User: A glutamate sits on a strand of this target, a negative charge beside a site otherwise rich in leucine. The protein is a DUF2057 domain-containing protein from Shewanella, possibly just one domain of it, and the design is a 76-residue minibinder. How do they meet?

Target: MMEYVMNMNMNTSILGTTISALALMTSISSHAASITTHDDLNVASINGKNVKFEKLVGLQEGATLIELTYHDLFQDHADDSGHWVRSDPLYLKLNLSANQQYHLTPPDIDNVDEARAFLAQPQVHIHVNGQSKQTVNLMTQSQLLTQLLID

Starting binder: GLKEVVAEALHAYEHGASEDTLRRIITELKEFAAMYSEMSDNSGGETAFANKQKSLMATAAARIDRRVLDEHIAAQ

Structure prediction before any mutation:
Amino acid sequence: MMEYVMNMNMNTSILGTTISALALMTSISSHAASITTHDDLNVASINGKNVKFEKLVGLQEGATLIELTYHDLFQDHADDSGHWVRSDPLYLKLNLSANQQYHLTPPDIDNVDEARAFLAQPQVHIHVNGQSKQTVNLMTQSQLLTQLLID
Amino acid sequence: GLKEVVAEALHAYEHGASEDTLRRIITELKEFAAMYSEMSDNSGGETAFANKQKSLMATAAARIDRRVLDEHIAAQ
């Protein structure tokens, strides 16, 4: 009798706590997307707002516009101060899905000539949760404005 | 209309513009962005997505200001 009553009270208390914890965990488990980039790419803004940190987490799903800049230092010799290559702003249109991790990488670029060829027709590789998904062209500011004219 | 504003913004980005001209262009592009945001809110599916993208693109275009313009011209 006493052991049964104690077990029911303990079980009822445990079940009540478990249900409450499960409900809270379900509410907390609503997550948005994240974006990371290769070191050669910098995210300057998302949806027209400047970004302040290296890894972008908690991004809302849906239509997104990502502003990127490319930068790299190329050295001909070990004691050379090198040649920086930097881009104007470049834009990526992306539809973010909830709970997805996006990683953006440029092509392999080993020298200044390859960097300039890249900037003449810039592209990024998009990986989702570590899997290569697609390669897309980036838009320059002029191409972004041209798209607004046409559309 | 809006097409003329976007053409002016493109010209300003490529060739420069006065501060007064940039302020007007920025204001009009923000009105453009608000229009597409409202159209997105009143749409569904792929149409809402496309209108939101246009709103975001117009918002990005409205970031054209003296500093951005000077950086672009210097990179030419």
């Amino acid at each position: 009798m006493m052991e049964y009553v104690m077990n029911m009270n303990m079980n009822t208390s445990i079940l009540g706590t478990t249900i409450s914890a499960l409900a809270l965990m379900t509410s907390i488990s609503s997550h948005a997307a994240s974006i990371t980039t290769h070191d050669d790419l910098n995210v300057a803004s998302i949806n027209g707002k400047n970004v302040k940190f290296e890894k972008l987490v908690g991004l809302q799903e849906g239509a997104t516009l990502i502003e990127l800049t490319y930068h790299d230092l190329f050295q001909d010799h070990a004691d050379d101060s090198g040649h920086w290559v930097r881009s104007d702003p470049l834009y990526l249109k992306l539809n973010l899905s909830a709970n997805q991790q996006y990683h953006l990488t440029p092509p392999d670029i080993d020298n200044v000539d390859e960097a300039r060829a890249f900037l003449a027709q810039p592209q990024v590789h998009i990986h989702v949760n570590g899997q290569s998904k697609q390669t897309v062209n980036l838009m320059t500011q002029s191409q972004l404005l041209t798209q607004l004219l046409i559309d | 209309g809006l097409k003329e504003v976007v053409a002016e913004a493109l010209h300003a980005y490529e060739h420069g513009a006065s501060e007064d001209t940039l302020r007007r262009i920025i204001t009009e592009l923000k009105e453009f962005a608000a229009m597409y945001s409202e159209m997105s809110d009143n749409s569904g599916g792929e149409t809402a997505f496309a209108n939101k993208q246009k709103s975001l693109m117009a918002t990005a275009a409205a970031r054209i200001d003296r500093r951005v313009l000077d950086e672009h011209i210097a990179a030419q």

Expert: That glutamate is the target's Glu67, on a strand surface that also includes Ala63, Leu65, Tyr91 and Lys93. Binder helix 3 lies across this surface and reaches a target helix bearing Leu144, Leu145, Leu148 and Leu149, which binder helix 1 also touches. All the structures and binding outcomes here come from computation, not measurement.

User: What happens with Tyr13→Ile/Lys54→Asn/His72→Arg in the binder?

Expert: Tyr13, on helix 1, rests against the target's Gln141. On helix 3, Lys54 touches the target's Asp151 and His72 hydrogen-bonds to its Asp88. Predicted binding is much weaker, and the mutant has no reliable placement. With three contacts altered together, no single mutation can be blamed.

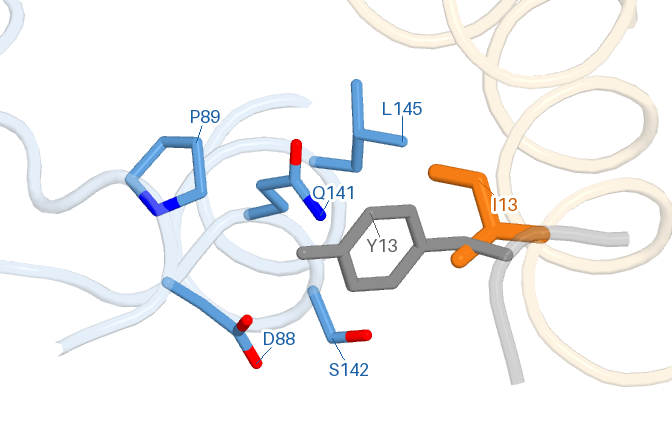
Binder Tyr13→Ile near the target's Gln141, Ser142 and Leu145, with the old side chain gray, the new one orange and target residues blue. In every panel, a dashed line is a polar contact in that particular model; the discussion ignores those that don't recur across predictions.

User: And Tyr13→Phe alone?

Expert: This removes just the hydroxyl from the ring lying on the target's Gln141. Predicted binding becomes much weaker, with no dependable pose. The tyrosine has no evident hydrogen bond to the target, so its contacts don't explain the drop.

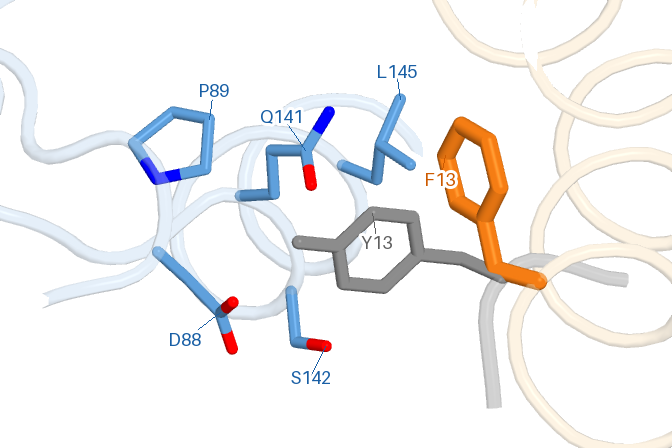
Binder Tyr13→Phe beside the target's Gln141, Ser142 and Leu145.

User: What about His72→Lys?

Expert: The histidine's partner is the target's Asp88, through a hydrogen bond. The mutant has far weaker predicted binding and no settled position. Lysine could in principle pair with aspartate, but its flexible chain may not reproduce the ring's geometry.

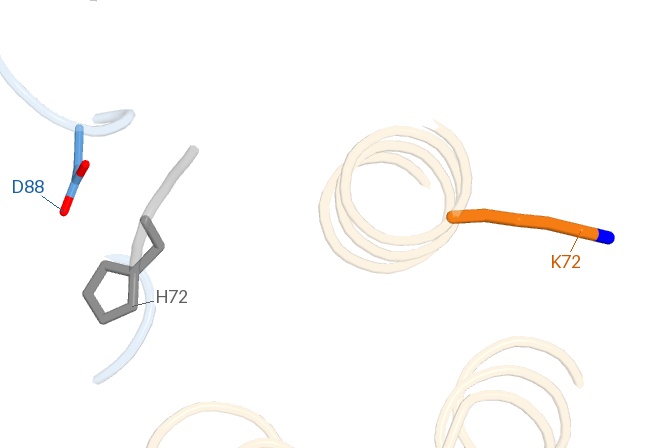
Binder His72→Lys with the target's Asp88.

User: How does Val6→Ile/Met57→Val/Ala58→Phe fare?

Expert: Val6, on helix 1, nestles against the target's Leu145, Leu148 and Leu149. On helix 3, Met57 contacts the target's Leu144, Gln147 and Leu148, while Ala58 grazes Leu148. Predicted binding is much weaker, and no clear complex emerges. All three replacements are hydrophobic, so shape may be the problem, perhaps including valine's shorter reach than methionine.

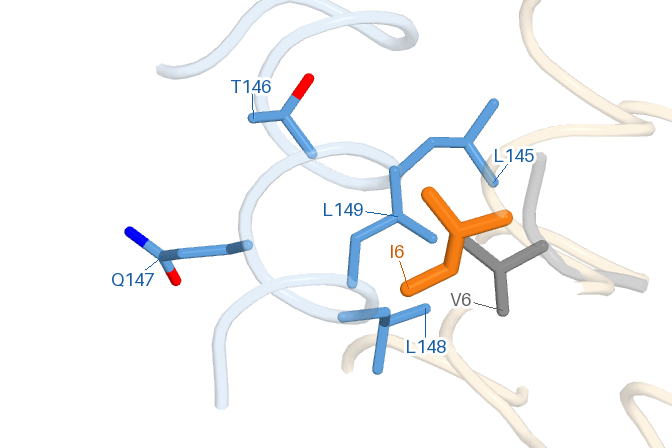
Binder Val6→Ile facing the target's Leu145, Leu148 and Leu149.

User: What does Arg63→Lys do?

Expert: The binder's Arg63, on helix 3, forms a salt bridge with the target's Glu67 and hydrogen-bonds to its Asn50 and Gly48 backbone. With lysine, predicted binding is far weaker and the pose is uncertain. Keeping the charge is not enough here; possibly this design depends on arginine's flat, many-donor tip.

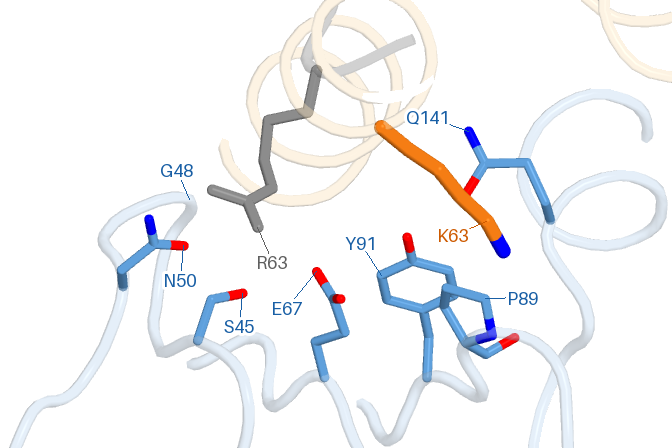
Binder Arg63→Lys among the target's Gly48, Asn50 and Glu67.

User: And Tyr13→Phe/Thr47→Ile/Gln53→Glu?

Expert: Tyr13 lies on the target's Gln141. On helix 3, Thr47 makes no lasting target contact, and Gln53 leans on the target's Ala63 and Lys93. Predicted binding is stronger, and this mutant becomes the parent sequence.

Phe13 touches the target's Leu145 as well as Gln141, Ile47 stays off the interface, and Glu53 only brushes Ala63 and Lys93. The binder's Lys54 gains a hydrogen bond to the target's Leu148 backbone but loses its packing against Asp151. Glutamate may suit the positive charge of Lys93, although no salt bridge appears. Since Tyr13→Phe alone weakens predicted binding, the gain seems to need one or both of the other mutations.

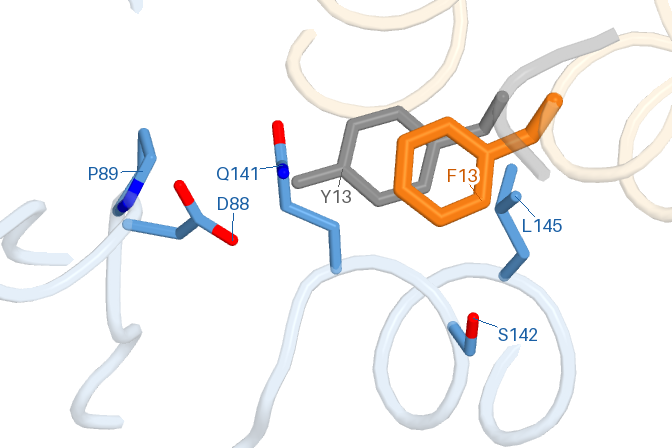
Binder Tyr13→Phe alongside the target's Gln141, Ser142 and Leu145.

User: What comes of Arg67→Gln?

Expert: The binder's Arg67, on helix 3, makes a salt bridge to the target's Glu67 and a hydrogen bond to its Tyr91. Predicted binding ends up much weaker than for the parent sequence, without a trustworthy pose. Glutamine is shorter and neutral, so the likely cost is the charge pair and the reach to both partners.

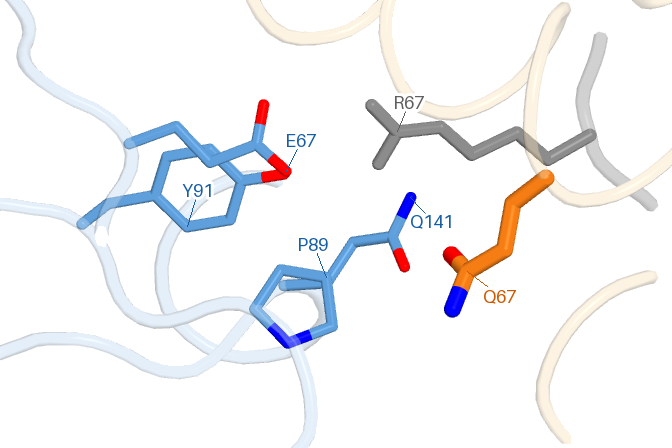
Binder Arg67→Gln near the target's Glu67, Pro89 and Tyr91.

User: How about Ala9→Val/Phe13→Lys/Glu53→Pro?

Expert: Ala9, on helix 1, skims the target's Leu145, Phe13 covers its Gln141 and Leu145, and Glu53 lightly touches its Ala63 and Lys93. The result is far weaker predicted binding, with no definite placement. Proline may disrupt helix 3, and lysine brings a charge close to a leucine, but these effects can't be separated.

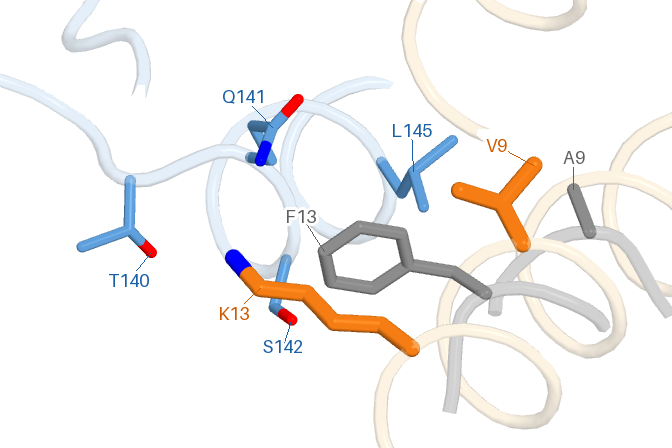
Binder Phe13→Lys/Ala9→Val by the target's Gln141, Ser142 and Leu145.

User: What about Phe49→Gln/Glu53→Tyr/Arg67→Leu?

Expert: All three are on helix 3. Phe49 sits against the target's Ala63 and Asn95, Glu53 is near its Lys93, and Arg67 bonds to its Glu67 and Tyr91. Predicted binding is much weaker and the binder's position is unresolved. Losing Arg67 could be enough, given the glutamine mutant, so this says little about the other two positions.

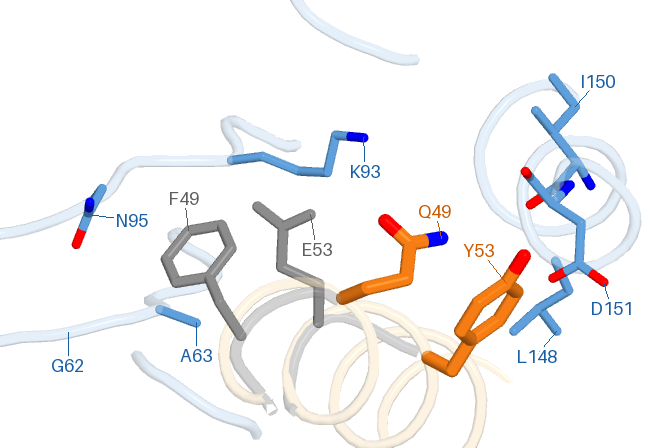
Binder Phe49→Gln/Glu53→Tyr near the target's Ala63, Lys93 and Asn95.

User: And Lys52→Phe?

Expert: Lys52, on helix 3, rests on the target's Ala63. For this mutant, predicted binding is far weaker, with no credible pose. A rigid ring may fit poorly where a flexible chain can bend toward water, though one small contact hardly explains so large a loss.

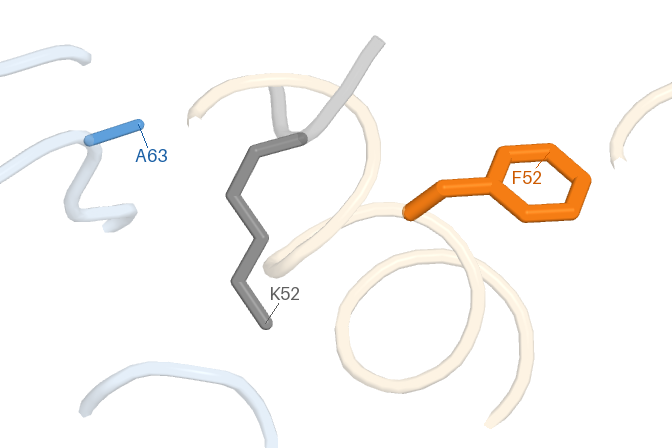
Binder Lys52→Phe next to the target's Ala63.

User: What does Leu2→Met/Val6→Leu/Lys54→Arg give?

Expert: On helix 1, Leu2 grazes the target's Leu148 and Leu149, and Val6 presses against both. Lys54 hydrogen-bonds to the backbone of the target's Leu148 and Ile150 and pairs with its Asp151. Predicted binding is much weaker, and no pose is well supported. Both mutants that enlarge Val6 lose ground, hinting at limited room, but each carries other mutations.

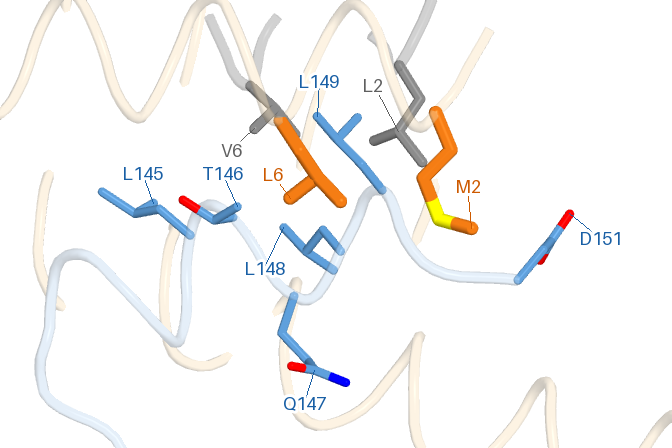
Binder Val6→Leu/Leu2→Met opposite the target's Leu145, Leu148 and Leu149.

User: What about Asp65→Met?

Expert: The binder's Asp65, on helix 3, only just reaches the target's Leu145. Methionine gives stronger predicted binding, and the mutant is the new parent sequence.

Met65 itself has no consistent target contact. Elsewhere, the binder's Phe13 picks up the target's Ser142, and Met57 adds the target's Leu65 and Met139. The binder's Lys54 loses its bonds to the Leu148 backbone and Asp151. The benefit looks indirect: methionine favors helices more than aspartate does, and removing a charge near Leu145 may let the hydrophobic surfaces settle together.

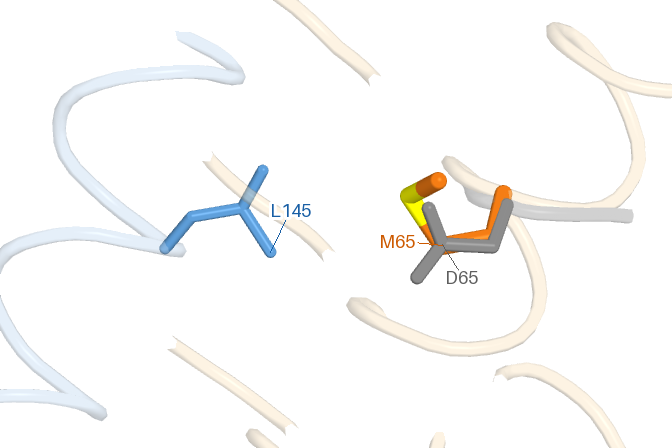
Binder Asp65→Met with the target's Leu145.

User: How does Phe13→Tyr/Leu56→Asn/Ala58→Val compare?

Expert: Phe13 now spans the target's Gln141, Ser142 and Leu145. Leu56, on helix 3, contacts the target's Asn47, Ala63, Thr64 and Leu65, and Ala58 grazes its Leu148. Predicted binding is about the same, so the parent sequence stays.

Tyr13 adds a hydrogen bond to Gln141, Asn56 bonds to Asn47 and the Ala63 backbone, and Val58 meets Leu148. However, the binder's Val6 loses the target's Leu145, and Leu10 loses Ser142. The new hydrogen bonds may merely offset lost packing and the cost of shedding water.

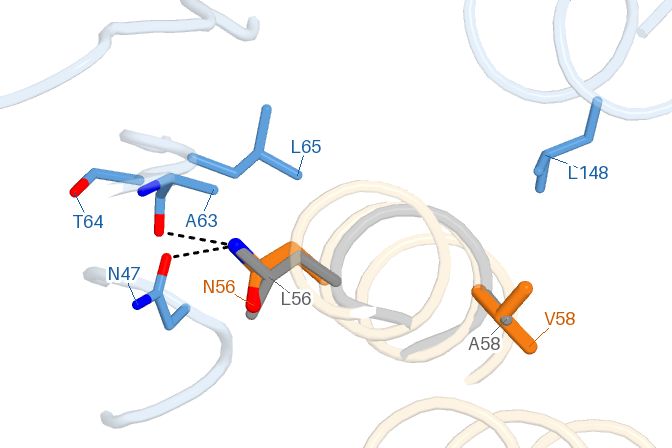
Binder Leu56→Asn/Ala58→Val with the target's Asn47, Ala63, Leu65 and Leu148.

User: And Glu53→Gln/Ala58→Tyr/Ile64→Leu?

Expert: Glu53 lies against the target's Lys93, Ala58 skims its Leu148, and Ile64, also on helix 3, touches its Tyr91 and Gln141. There is little change in predicted binding, and the parent sequence is kept.

Gln53 still meets Lys93, Tyr58 reaches Leu148, and Leu64 trades Tyr91 for Leu145. The binder's Lys3 gains the target's Leu149, while Val6 loses Leu145. This looks like an even exchange, and it suggests that a negative charge at binder position 53 is dispensable in this setting.

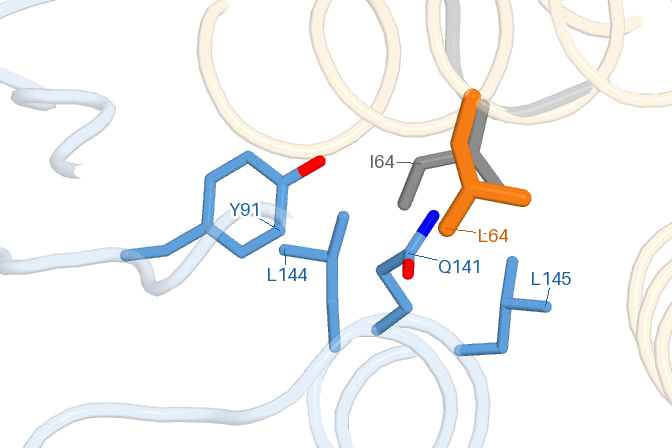
Binder Ile64→Leu among the target's Tyr91, Gln141, Leu144 and Leu145.

User: What happens with Phe13→Ile?

Expert: The ring covers the target's Gln141, Ser142 and Leu145. Predicted binding is essentially unchanged, and the mutation is not carried forward. Ile13 retains only a light touch on Leu145; the binder's Leu10 loses the target's Ser142, and Lys3 gains Leu149. The rest of this interface apparently holds without the ring.

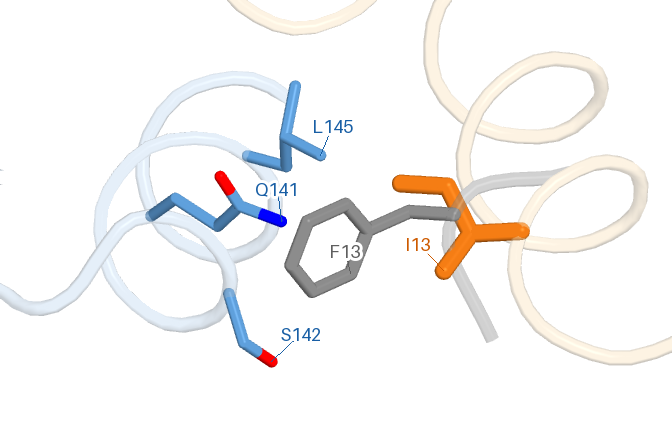
Binder Phe13→Ile facing the target's Gln141, Ser142 and Leu145.

User: And Arg63→His?

Expert: The binder's Arg63 still bonds to the target's Gly48 backbone, Asn50 and Glu67. Predicted binding stays about level, and the parent sequence stands. His63 keeps only the packing against Gly48, so those polar bonds appear optional here. The contrast with lysine could reflect histidine's flat shape or the different parent sequence; the contacts don't settle it.

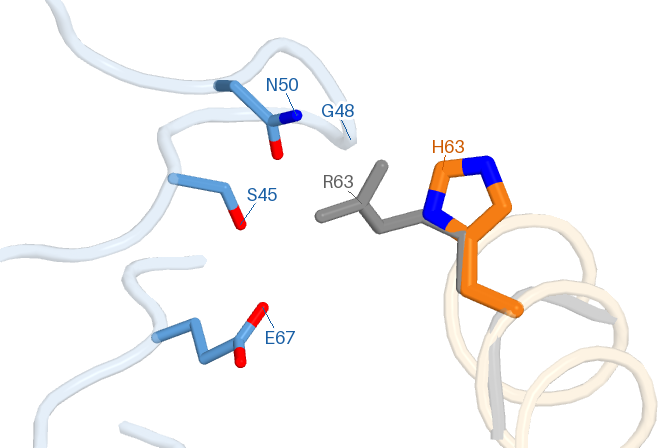
Binder Arg63→His near the target's Gly48, Asn50 and Glu67.

User: What about Phe13→Ala/Ala58→Phe/Ala61→Met?

Expert: Phe13 lies over the target's Gln141, Ser142 and Leu145. On helix 3, Ala58 grazes the target's Leu148, and Ala61 lightly touches its Leu144, Leu145 and Leu148. Predicted binding is weaker, so the parent sequence remains.

Phe58 and Met61 make fuller contact with those leucines, while Ala13 hardly reaches Leu145. The binder's Val6, Leu10 and Met57 lose the target's Leu145, Ser142 and Leu65, respectively. Added bulk may wedge the surfaces apart, though trimming Phe13 could contribute too.

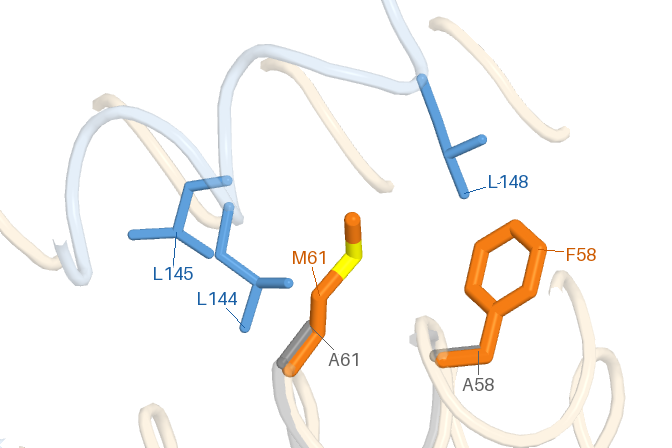
Binder Ala61→Met/Ala58→Phe against the target's Leu144, Leu145 and Leu148.

User: Which design is best overall?

Expert: It is the parent sequence carrying Tyr13→Phe/Thr47→Ile/Gln53→Glu/Asp65→Met. Its predicted binding is much stronger than the starting binder's, and its interface is modelled with confidence.

Final binder: GLKEVVAEALHAFEHGASEDTLRRIITELKEFAAMYSEMSDNSGGEIAFANKEKSLMATAAARIMRRVLDEHIAAQ

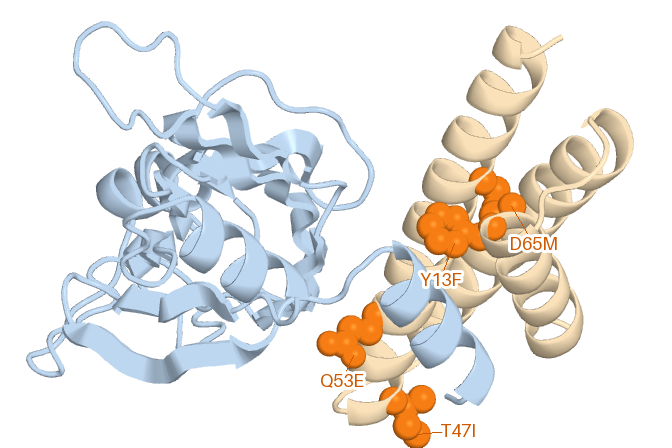
The whole final complex, with the target pale blue, the binder pale orange and side chains that differ from the start as orange spheres.

User: So what does this target want from a binder?

Expert: The predictions favor close hydrophobic packing on the target's leucine-rich helix, supplied by the binder's Val6, Leu10 and Met57, the last also reaching the target's Leu65 and Met139. Binder position 13 accepts phenylalanine or isoleucine once the other retained mutations are present, and methionine does better than aspartate at binder position 65.

Along the strand surface, the binder's Phe49, Lys52, Leu56 and Ile64 provide packing, although mutants with asparagine at 56 or leucine at 64 hold level. The best-supported polar contact is the binder's Arg67 with the target's Glu67 and Tyr91. Binder position 63 works with arginine or, in the final design, histidine.

The predictions argue against neutralizing Arg67, placing phenylalanine at binder position 52 and, in the starting design at least, lysine at 63 or 72. Enlarging Val6, shortening Met57, putting proline in helix 3 and adding bulk at both 58 and 61 are also suspect, though each appears only alongside other mutations.